Fitting a helical minibinder to a fungal CFEM domain

How does a small protein grip a surface with few charges and many polar groups that water already satisfies? Our target, an extracellular membrane CFEM domain-containing protein from Aureobasidium pullulans, poses that problem. Its largely helical site mixes valines, alanines and cysteines with glutamines and asparagines, and has aspartates at one end. A binder must cover the nonpolar patches while replacing the hydrogen bonds it takes from water.

Target sequence: MRTFSITMAFAAVGLAAAQSSTTSAVASTTSVCAAQSVLNVCVSQQQASTSQCAGNDYDCLCAGYTNLSVCYNNCPNDPGAYNASQFKTQYCNAASV

Starting binder, 87 residues: QSRRARQIRNLFKAIKKGLQEEIKDEDPENKAEIYKAFEKNEDKMEKLIKKLERADGKLSEKDREEFQDALNDFSQDIIKKIEKANA

Backbone model:
């Protein structure tokens, strides 16, 4: 088993050490992002690239947040997806004026 | 526009790097199947990216959508193969 689901497992008090028995509700903490490495690398690099844009360089920011939004396509339930989409819309609209 | 084409290539490189990180811990037999699909998708993506780079300043929205769709297909194909290998 190669899932990297454990960033939140430290909250499990002794019961997480229990057998897999009966506690299917406990398994609800498993990650739904099968490509977490893709998300992490992509987001990190696109955020770094976008931070190089001048604050009024709307074309640069538009392209950066468009790319950042694409990073979340494999993990659409990640809350960062909404933020990236909102910034993309905001800056791409500003770039087109 | 040339900045946009460079950023598209940077996005492709980031996705490739992330996929390679997902693959690195797979069993050798699974890696072989996954890398075969990876290379096929990579070749397709390189053709699209070169098309976009040559379009420089005249990049159509349709071409950008084609790139994003292809990139999503690439990622999904590889991720599904990794999921199958781990099932």
């Amino acid at each position: 088993m190669r899932t990297f689901s454990i960033t939140m497992a430290f909250a499990a008090v002794g019961l997480a050490a229990a057998q897999s028995s009966t506690t299917s509700a406990v398994a609800s903490t498993t990650s739904v992002c099968a490509a977490q490495s893709v998300l992490n690398v992509c987001v990190s690099q696109q955020q770094a690239s976008t931070s190089q844009c001048a604050g009024n360089d709307y074309d640069c920011l538009c392209a950066g947040y468009t790319n950042l939004s694409v990073c979340y396509n494999n993990c659409p339930n990640d809350p960062g997806a909404y933020n990236a989409s909102q910034f993309k819309t905001q800056y791409c609209n500003a770039a087109s004026v | 526009q040339s900045r946009r084409a460079r950023q598209i290539r940077n996005l492709f490189k980031a996705i490739k790097k992330g996929l390679q990180e997902e693959i690195k811990d797979e069993d050798p037999e699974n890696k072989a199947e996954i890398y075969k699909a990876f290379e096929k998708n990579e070749d397709k993506m390189e053709k699209l990216i070169k098309k976009l780079e040559r379009a420089d300043g005249k990049l159509s929205e349709k071409d950008r959508e084609e790139f994003q769709d292809a990139l999503n297909d690439f990622s999904q194909d590889i991720i599904k193969k990794i999921e199958k290998a781990n099932a």

All structures and binding outcomes here come from calculation, and none from experiment. Each mutant is compared with the template, the best design so far, and its mutations are kept only if it does better. Mutated residues belong to the binder, and the partners they touch belong to the target.

1. Gln68, on binder helix 3, rests against target Val70. What does Q68R do? Result: It is predicted to impair binding severely. The mutant cannot be placed reliably on the target, so there are no new contacts to explain why.

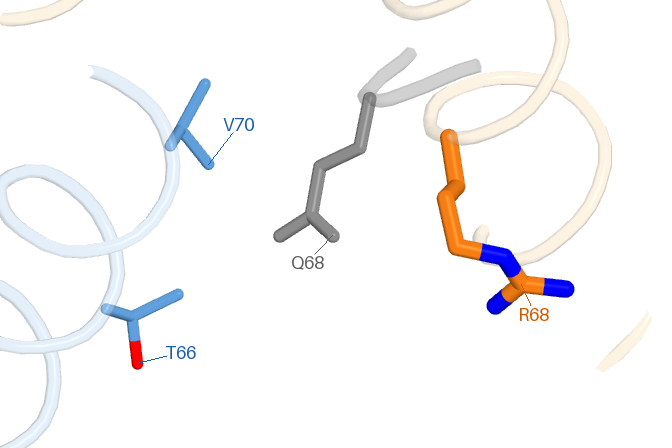
Q68R (old side chain gray, new orange) overlaid on the template's pose near target Thr66 and Val70 (blue). Dashes in these pictures mark polar contacts in a single prediction; the description keeps to bonds found in a majority of the models.

2. Gln7, on helix 1, forms a backbone hydrogen bond with target Asn67. How does Q7M fare? Result: The modelled interface improves, and this mutant becomes the template. Met7 keeps that bond and adds contact with Ala63, whose methyl group probably suits a flexible nonpolar neighbor better than an amide.

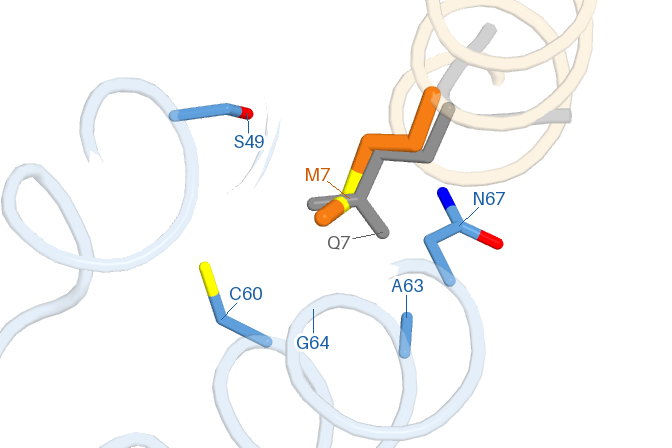
Q7M near target Cys60, Ala63 and Asn67.

3. Arg3 pairs with target Asp57 and touches Cys60, Leu19 meets Val38, and Ile79 meets Ala35 and Asn74. What follows from R3A, L19N and I79T? Result: The calculation strongly disfavors them and finds no dependable complex. Removing a salt bridge while making nonpolar contacts polar could cost grip at both ends of the site, though no single mutation can be blamed.

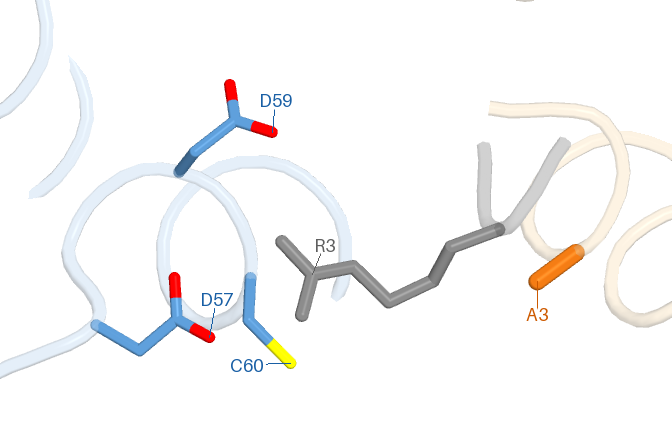
R3A overlaid on the template's pose near target Asp57, Asp59 and Cys60.

4. Glu22 lies against target Ala35 and Ser37, hydrogen bonding to the Ser37 side chain and the backbone of Gln36 and Ser37. What if E22K joins R3M and L19P, at positions we just met? Result: The modelled interaction gets much weaker, and its geometry is uncertain. Lysine cannot accept hydrogen bonds as glutamate does, proline may distort helix 1, and methionine forms no salt bridge.

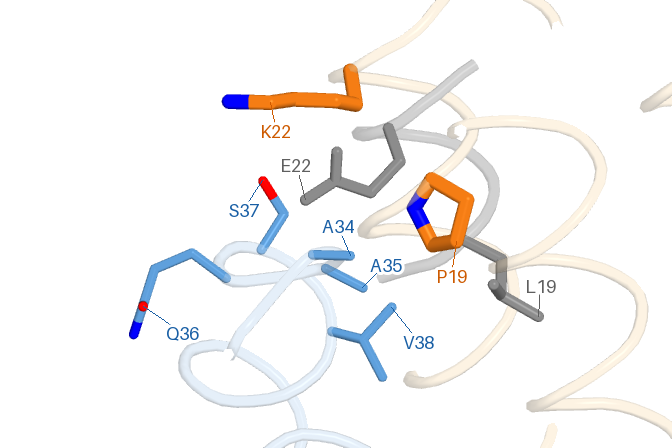
E22K and L19P overlaid on the template's pose near target Ala35 through Val38.

5. Arg4 pairs with target Asp59, Ala14 touches Cys42 and Gln45, Lys17 touches Val41, and Gln76 hydrogen bonds to Asn74. How do R4K, A14S, K17Q and Q76K act together? Result: They are predicted to improve binding, and all enter the template. Ser14 hydrogen bonds to Gln45 and Gln46, Gln17 to Gln45, and binder Asn10 to Gln46. This network plausibly outweighs the losses: Lys4 has no lasting partner, Lys76 only grazes Asn74, and binder Ile15 leaves Val38.

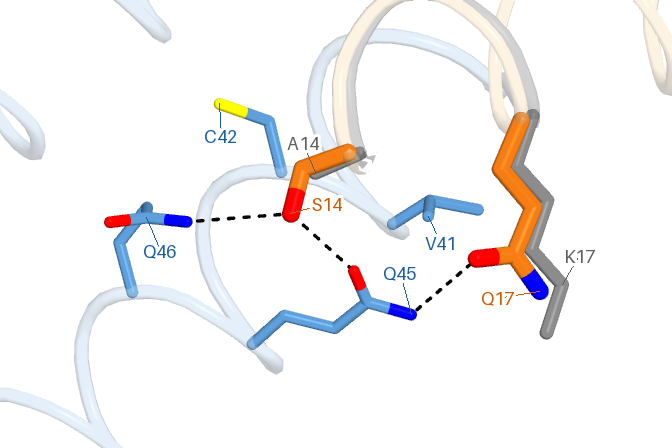
A14S and K17Q near target Val41, Cys42, Gln45 and Gln46.

6. Glu22 hydrogen bonds around target Gln36 and Ser37. What happens when E22Q keeps its shape but removes its charge? Result: The modelled interface deteriorates. Gln22 bonds to the backbone of Ala34, Gln36 and Ser37 but loses the Ser37 side chain, while contacts elsewhere rearrange. That lost bond may matter here.

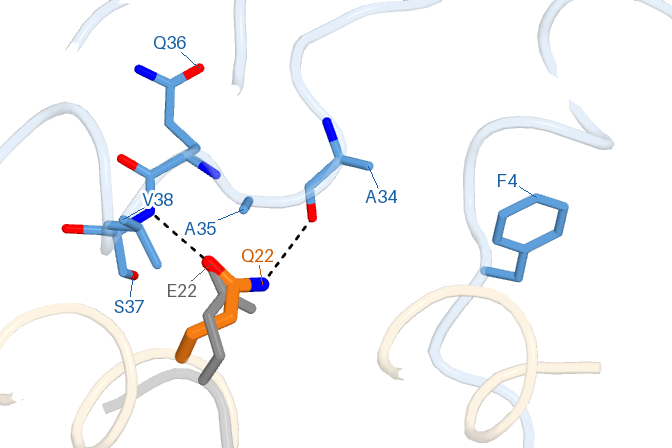
E22Q near target Ala34 through Val38.

7. Glu42, on helix 2, has no regular partner on the target. What do you expect from E42D? Result: It is heavily disfavored by the calculation. Asp42 has no partner either, yet the binder shifts and its Asn10 loses the bond to Gln46. Aspartate's lower helix propensity might contribute, but the contacts leave the cause open.

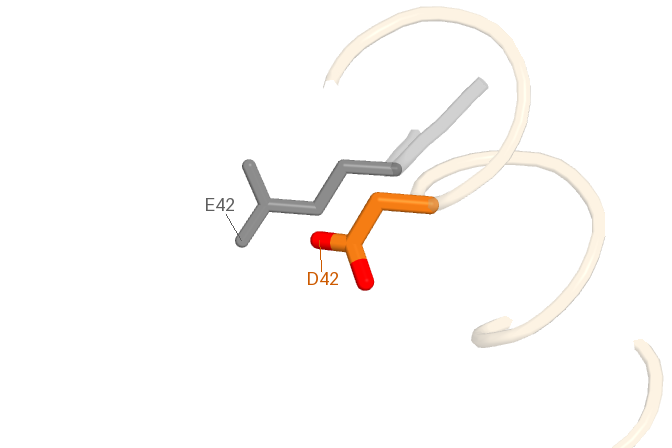
E42D, with the template overlaid on the new pose and no target residue close enough to draw.

8. Lys24, on helix 1, also makes no sustained contact with the target. How does the charge reversal K24E turn out? Result: It is predicted to impair binding greatly, leaving no trustworthy placement. No direct contact accounts for this.

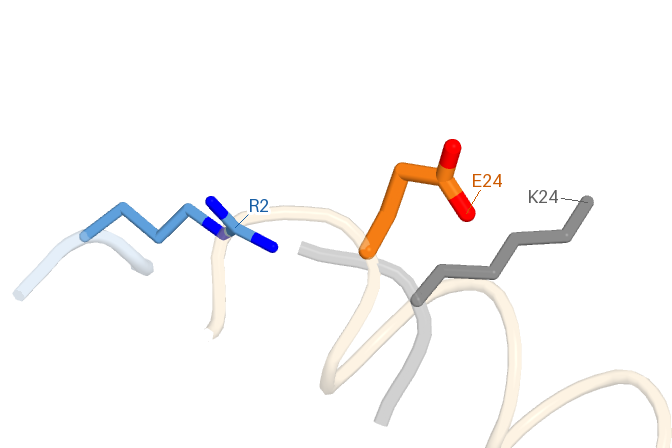
K24E overlaid on the template's pose near target Arg2.

9. Ile8 brushes target Asn67, Asp25 has no steady partner, and Gln68 rests on Val70. What do I8L, D25G and Q68R produce? Result: The modelled interaction gets stronger, and all three join the template. Arg68 reaches across Thr66 and Val70 and hydrogen bonds to Asn67, while Leu8 and Gly25 add no contacts. Binder Ser75 gains a bond to Asn74, and Met7 trades its Asn67 bond for contact with Cys60. Since Q68R fares badly in mutant 1, its effect apparently depends on the surrounding sequence.

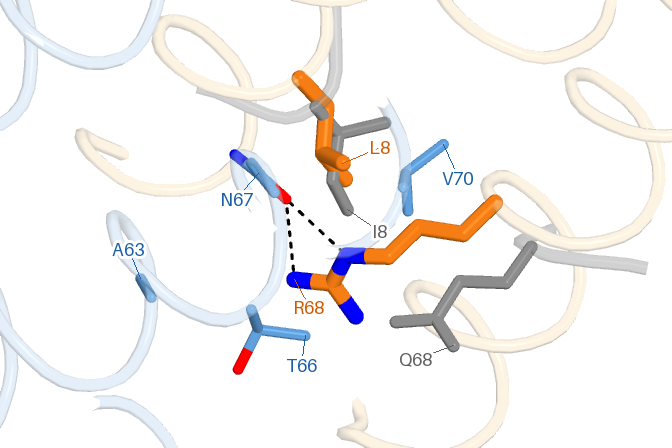
Q68R and I8L near target Ala63, Thr66, Asn67 and Val70.

10. Arg3 now pairs with target Asp57 and Asp59, Glu22 bonds around Ser37, and Arg68 spans Thr66, Asn67 and Val70. What about R3M, E22V and R68N? Result: This combination is predicted to impair binding. Met3 touches Asp59 and Cys60 without salt bridges, Val22 only skims Ser37 and Val38, and Asn68 keeps just Val70. Binder Lys4 also loses a salt bridge to Asp59 that it has in the template. The combined polar losses are the likely cost.

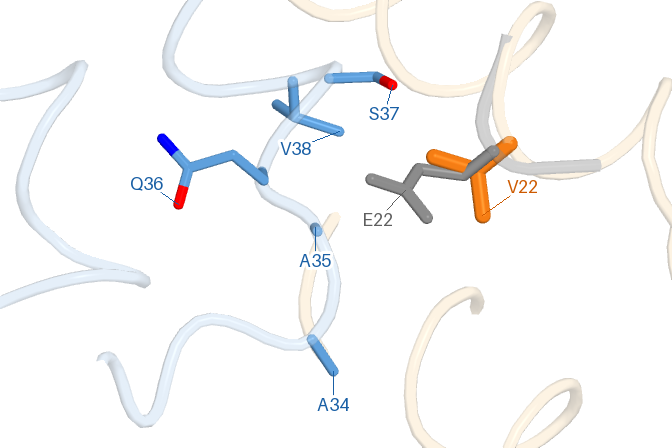
E22V near target Ala34 through Val38.

11. Leu11 nestles among target Gln46, Asn67 and Val70, Glu21 brushes Ser37, and Asn72 hydrogen bonds to Asn73. Where do L11M, E21L and N72D lead? Result: The modelled interface deteriorates sharply. The binder moves, bringing Met11 against Val13 and Ala16, while Leu21 and Asp72 find no stable partners. Disturbing the central leucine may contribute, but it is not changed alone.

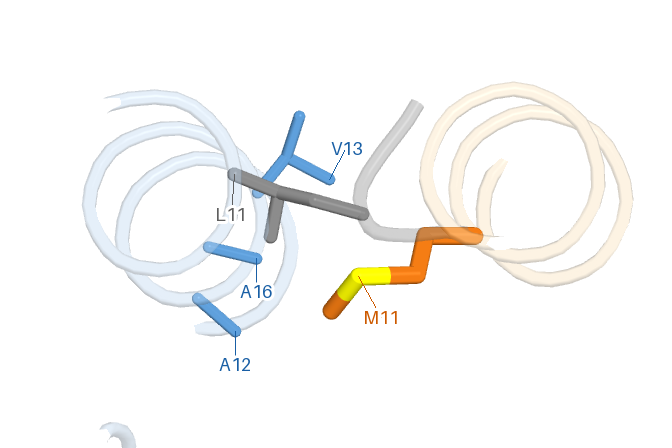
L11M near target Ala12, Val13 and Ala16, with the template overlaid on the new pose.

12. Met7 covers target Cys60 and Ala63, Leu19 meets Val38, Glu22 bonds around Ser37, and Glu83 grazes Ala34. What comes of M7R, L19V, E22K and E83R? Result: The calculation strongly disfavors the set and settles on no arrangement. Plausible costs include a charge on a nonpolar patch, a shorter reach toward Val38 and the loss of Glu22's acceptors.

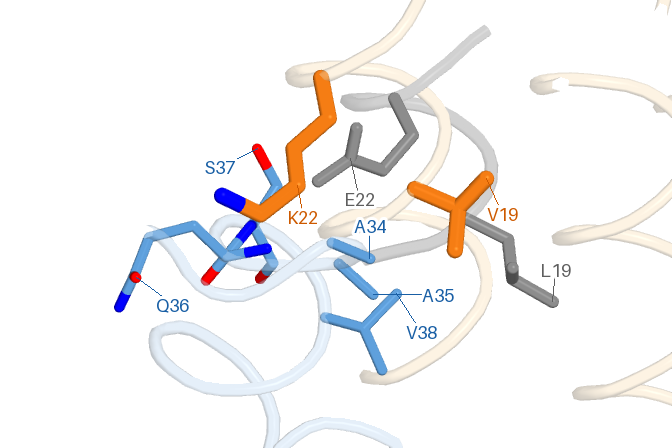
E22K and L19V overlaid on the template's pose near target Ala35 through Val38.

13. Leu11 and Ser14 both meet target Gln46, Ser14 also contacts Cys42 and Gln45, and Arg68 bonds to Asn67. How will L11F, S14R and R68K fare? Result: The modelled interaction becomes far weaker, with no credible binding geometry. Phenylalanine and arginine may crowd the center, and lysine may not reproduce Arg68's contacts.

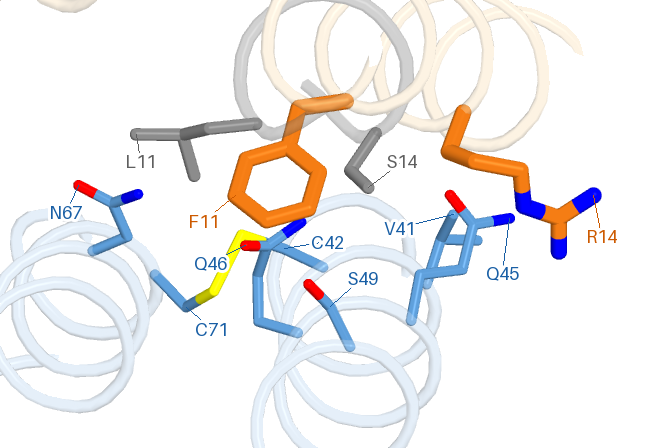
L11F and S14R overlaid on the template's pose near target Cys42, Gln45, Gln46 and Asn67.

14. Leu8 brushes target Asn67, Ile15 touches Cys42, Gly18 lightly contacts Ser37, Val38 and Val41, and Leu19 meets Val38. What is the effect of L8M, I15M, G18L and L19V? Result: They are predicted to impair binding drastically, and the binder's position is unresolved. Glycine may allow a close approach that leucine blocks, although the other mutations could also be responsible.

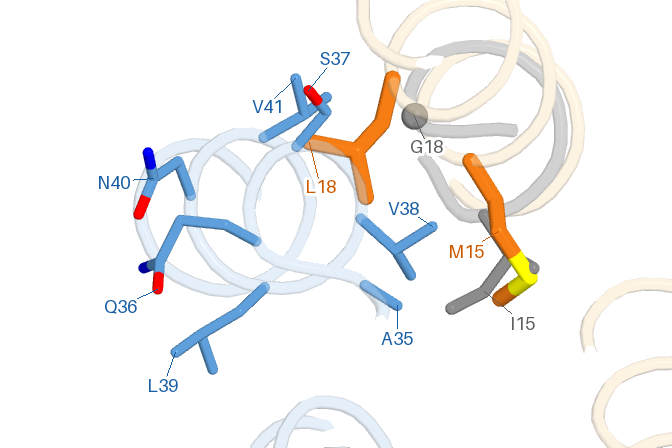
I15M and G18L overlaid on the template's pose near target Ser37, Val38 and Val41.

15. Arg3 pairs with the target aspartates, Ser14 bonds to Gln45 and Gln46, and Gly18 lies by Val41. What do R3F, S14Q and G18Y bring? Result: The modelled interface deteriorates badly, with no well-defined complex. Added bulk at 14 and 18 could hold the helices apart, and phenylalanine cannot form Arg3's salt bridges.

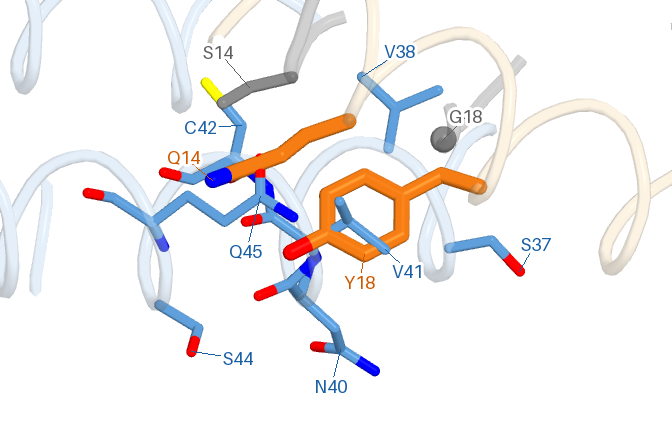
G18Y and S14Q overlaid on the template's pose near target Val38, Val41, Cys42 and Gln45.

16. Glu22 still bonds around target Gln36 and Ser37. What does E22Q do in the present template? Result: Predicted binding is essentially unchanged, so Glu22 stays. Gln22 bonds to the backbone of Ala34 and Ser37 and, unlike in mutant 6, keeps the Ser37 side chain. Hydrogen bonding may therefore matter more here than charge.

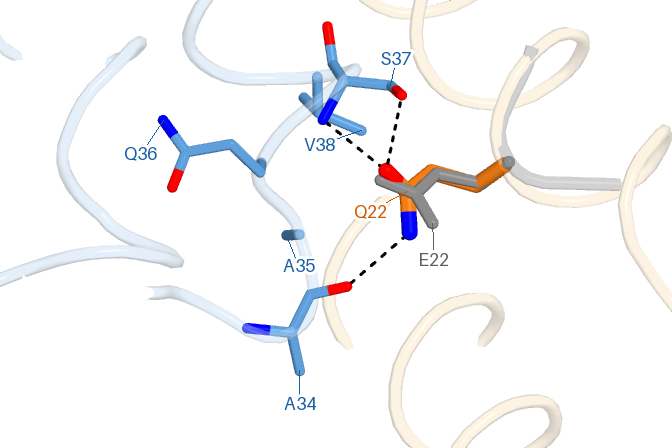
E22Q in the later template, near target Ala34 through Val38.

17. Ser75, on helix 3, hydrogen bonds to target Asn74. How does S75M compare? Result: The modelled interaction stays about level, and Ser75 is retained. Met75 gives up that bond and leans on Val38, apparently an even exchange of polar for nonpolar contact.

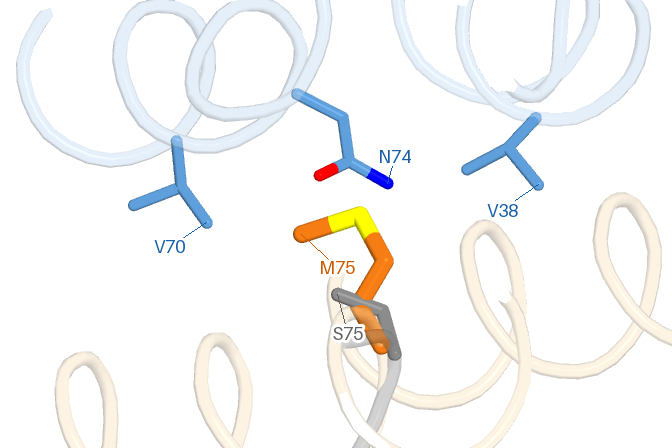
S75M near target Val38, Val70 and Asn74.

18. Asn10 bonds to target Gln46, Gln17 touches Val41 and bonds to Gln45, and Glu21 brushes Ser37. What follows from N10Q, Q17M and E21R? Result: They are strongly disfavored by the calculation, which cannot position the binder with confidence. Lengthening one amide and removing another may disrupt the glutamine network, though the charge reversal could matter too.

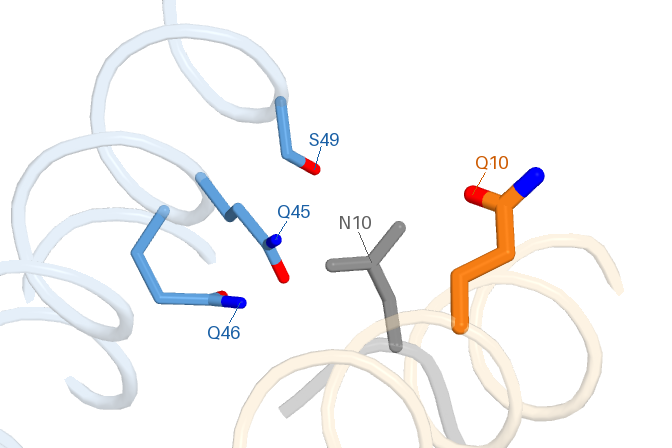
N10Q overlaid on the template's pose near target Gln45, Gln46 and Ser49.

The best design is mutant 9, which carries R4K, Q7M, I8L, A14S, K17Q, D25G, Q68R and Q76K. Its interface is modelled confidently, and it is predicted to bind far better than the starting design.

Final binder: QSRKARMLRNLFKSIKQGLQEEIKGEDPENKAEIYKAFEKNEDKMEKLIKKLERADGKLSEKDREEFRDALNDFSKDIIKKIEKANA

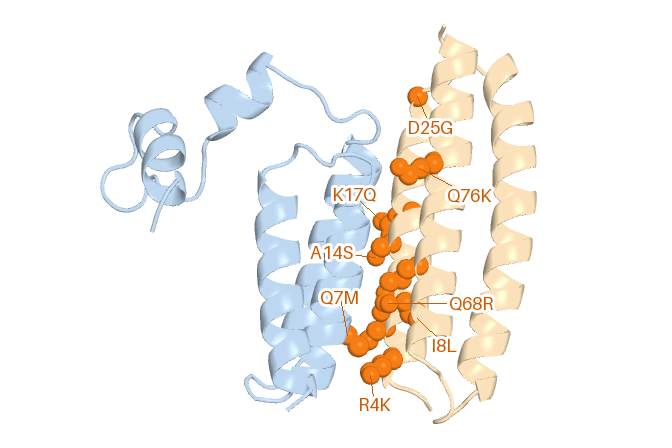
The final complex, with the target pale blue, the binder pale orange and side chains that differ from the start as orange spheres.

So what does this target want? The predictions favor a helix 1 that matches the site stretch by stretch. Positive binder residues at 3 and 4 face target Asp57 and Asp59. Nonpolar Met7 covers Cys60 and Ala63, the only gain traced to a single mutation, while Leu11, Ile15 and Leu19 meet Val70, Cys42 and Val38. Neutral polar Asn10, Ser14 and Gln17 engage target Gln45 and Gln46, and position 22 needs to hydrogen bond around Ser37, with glutamate the more dependable choice. On helix 3, the predictions favor Arg68 in this background, supported by Asn72 and Ile79, while position 75 accepts serine or methionine.

They argue against bulk at 14 and 18, lysine at 22, and replacing Arg3, Leu11 or Leu19, although those warnings all come from combined mutations. They also favor leaving binder Lys24 and Glu42 alone, even though neither steadily touches the target.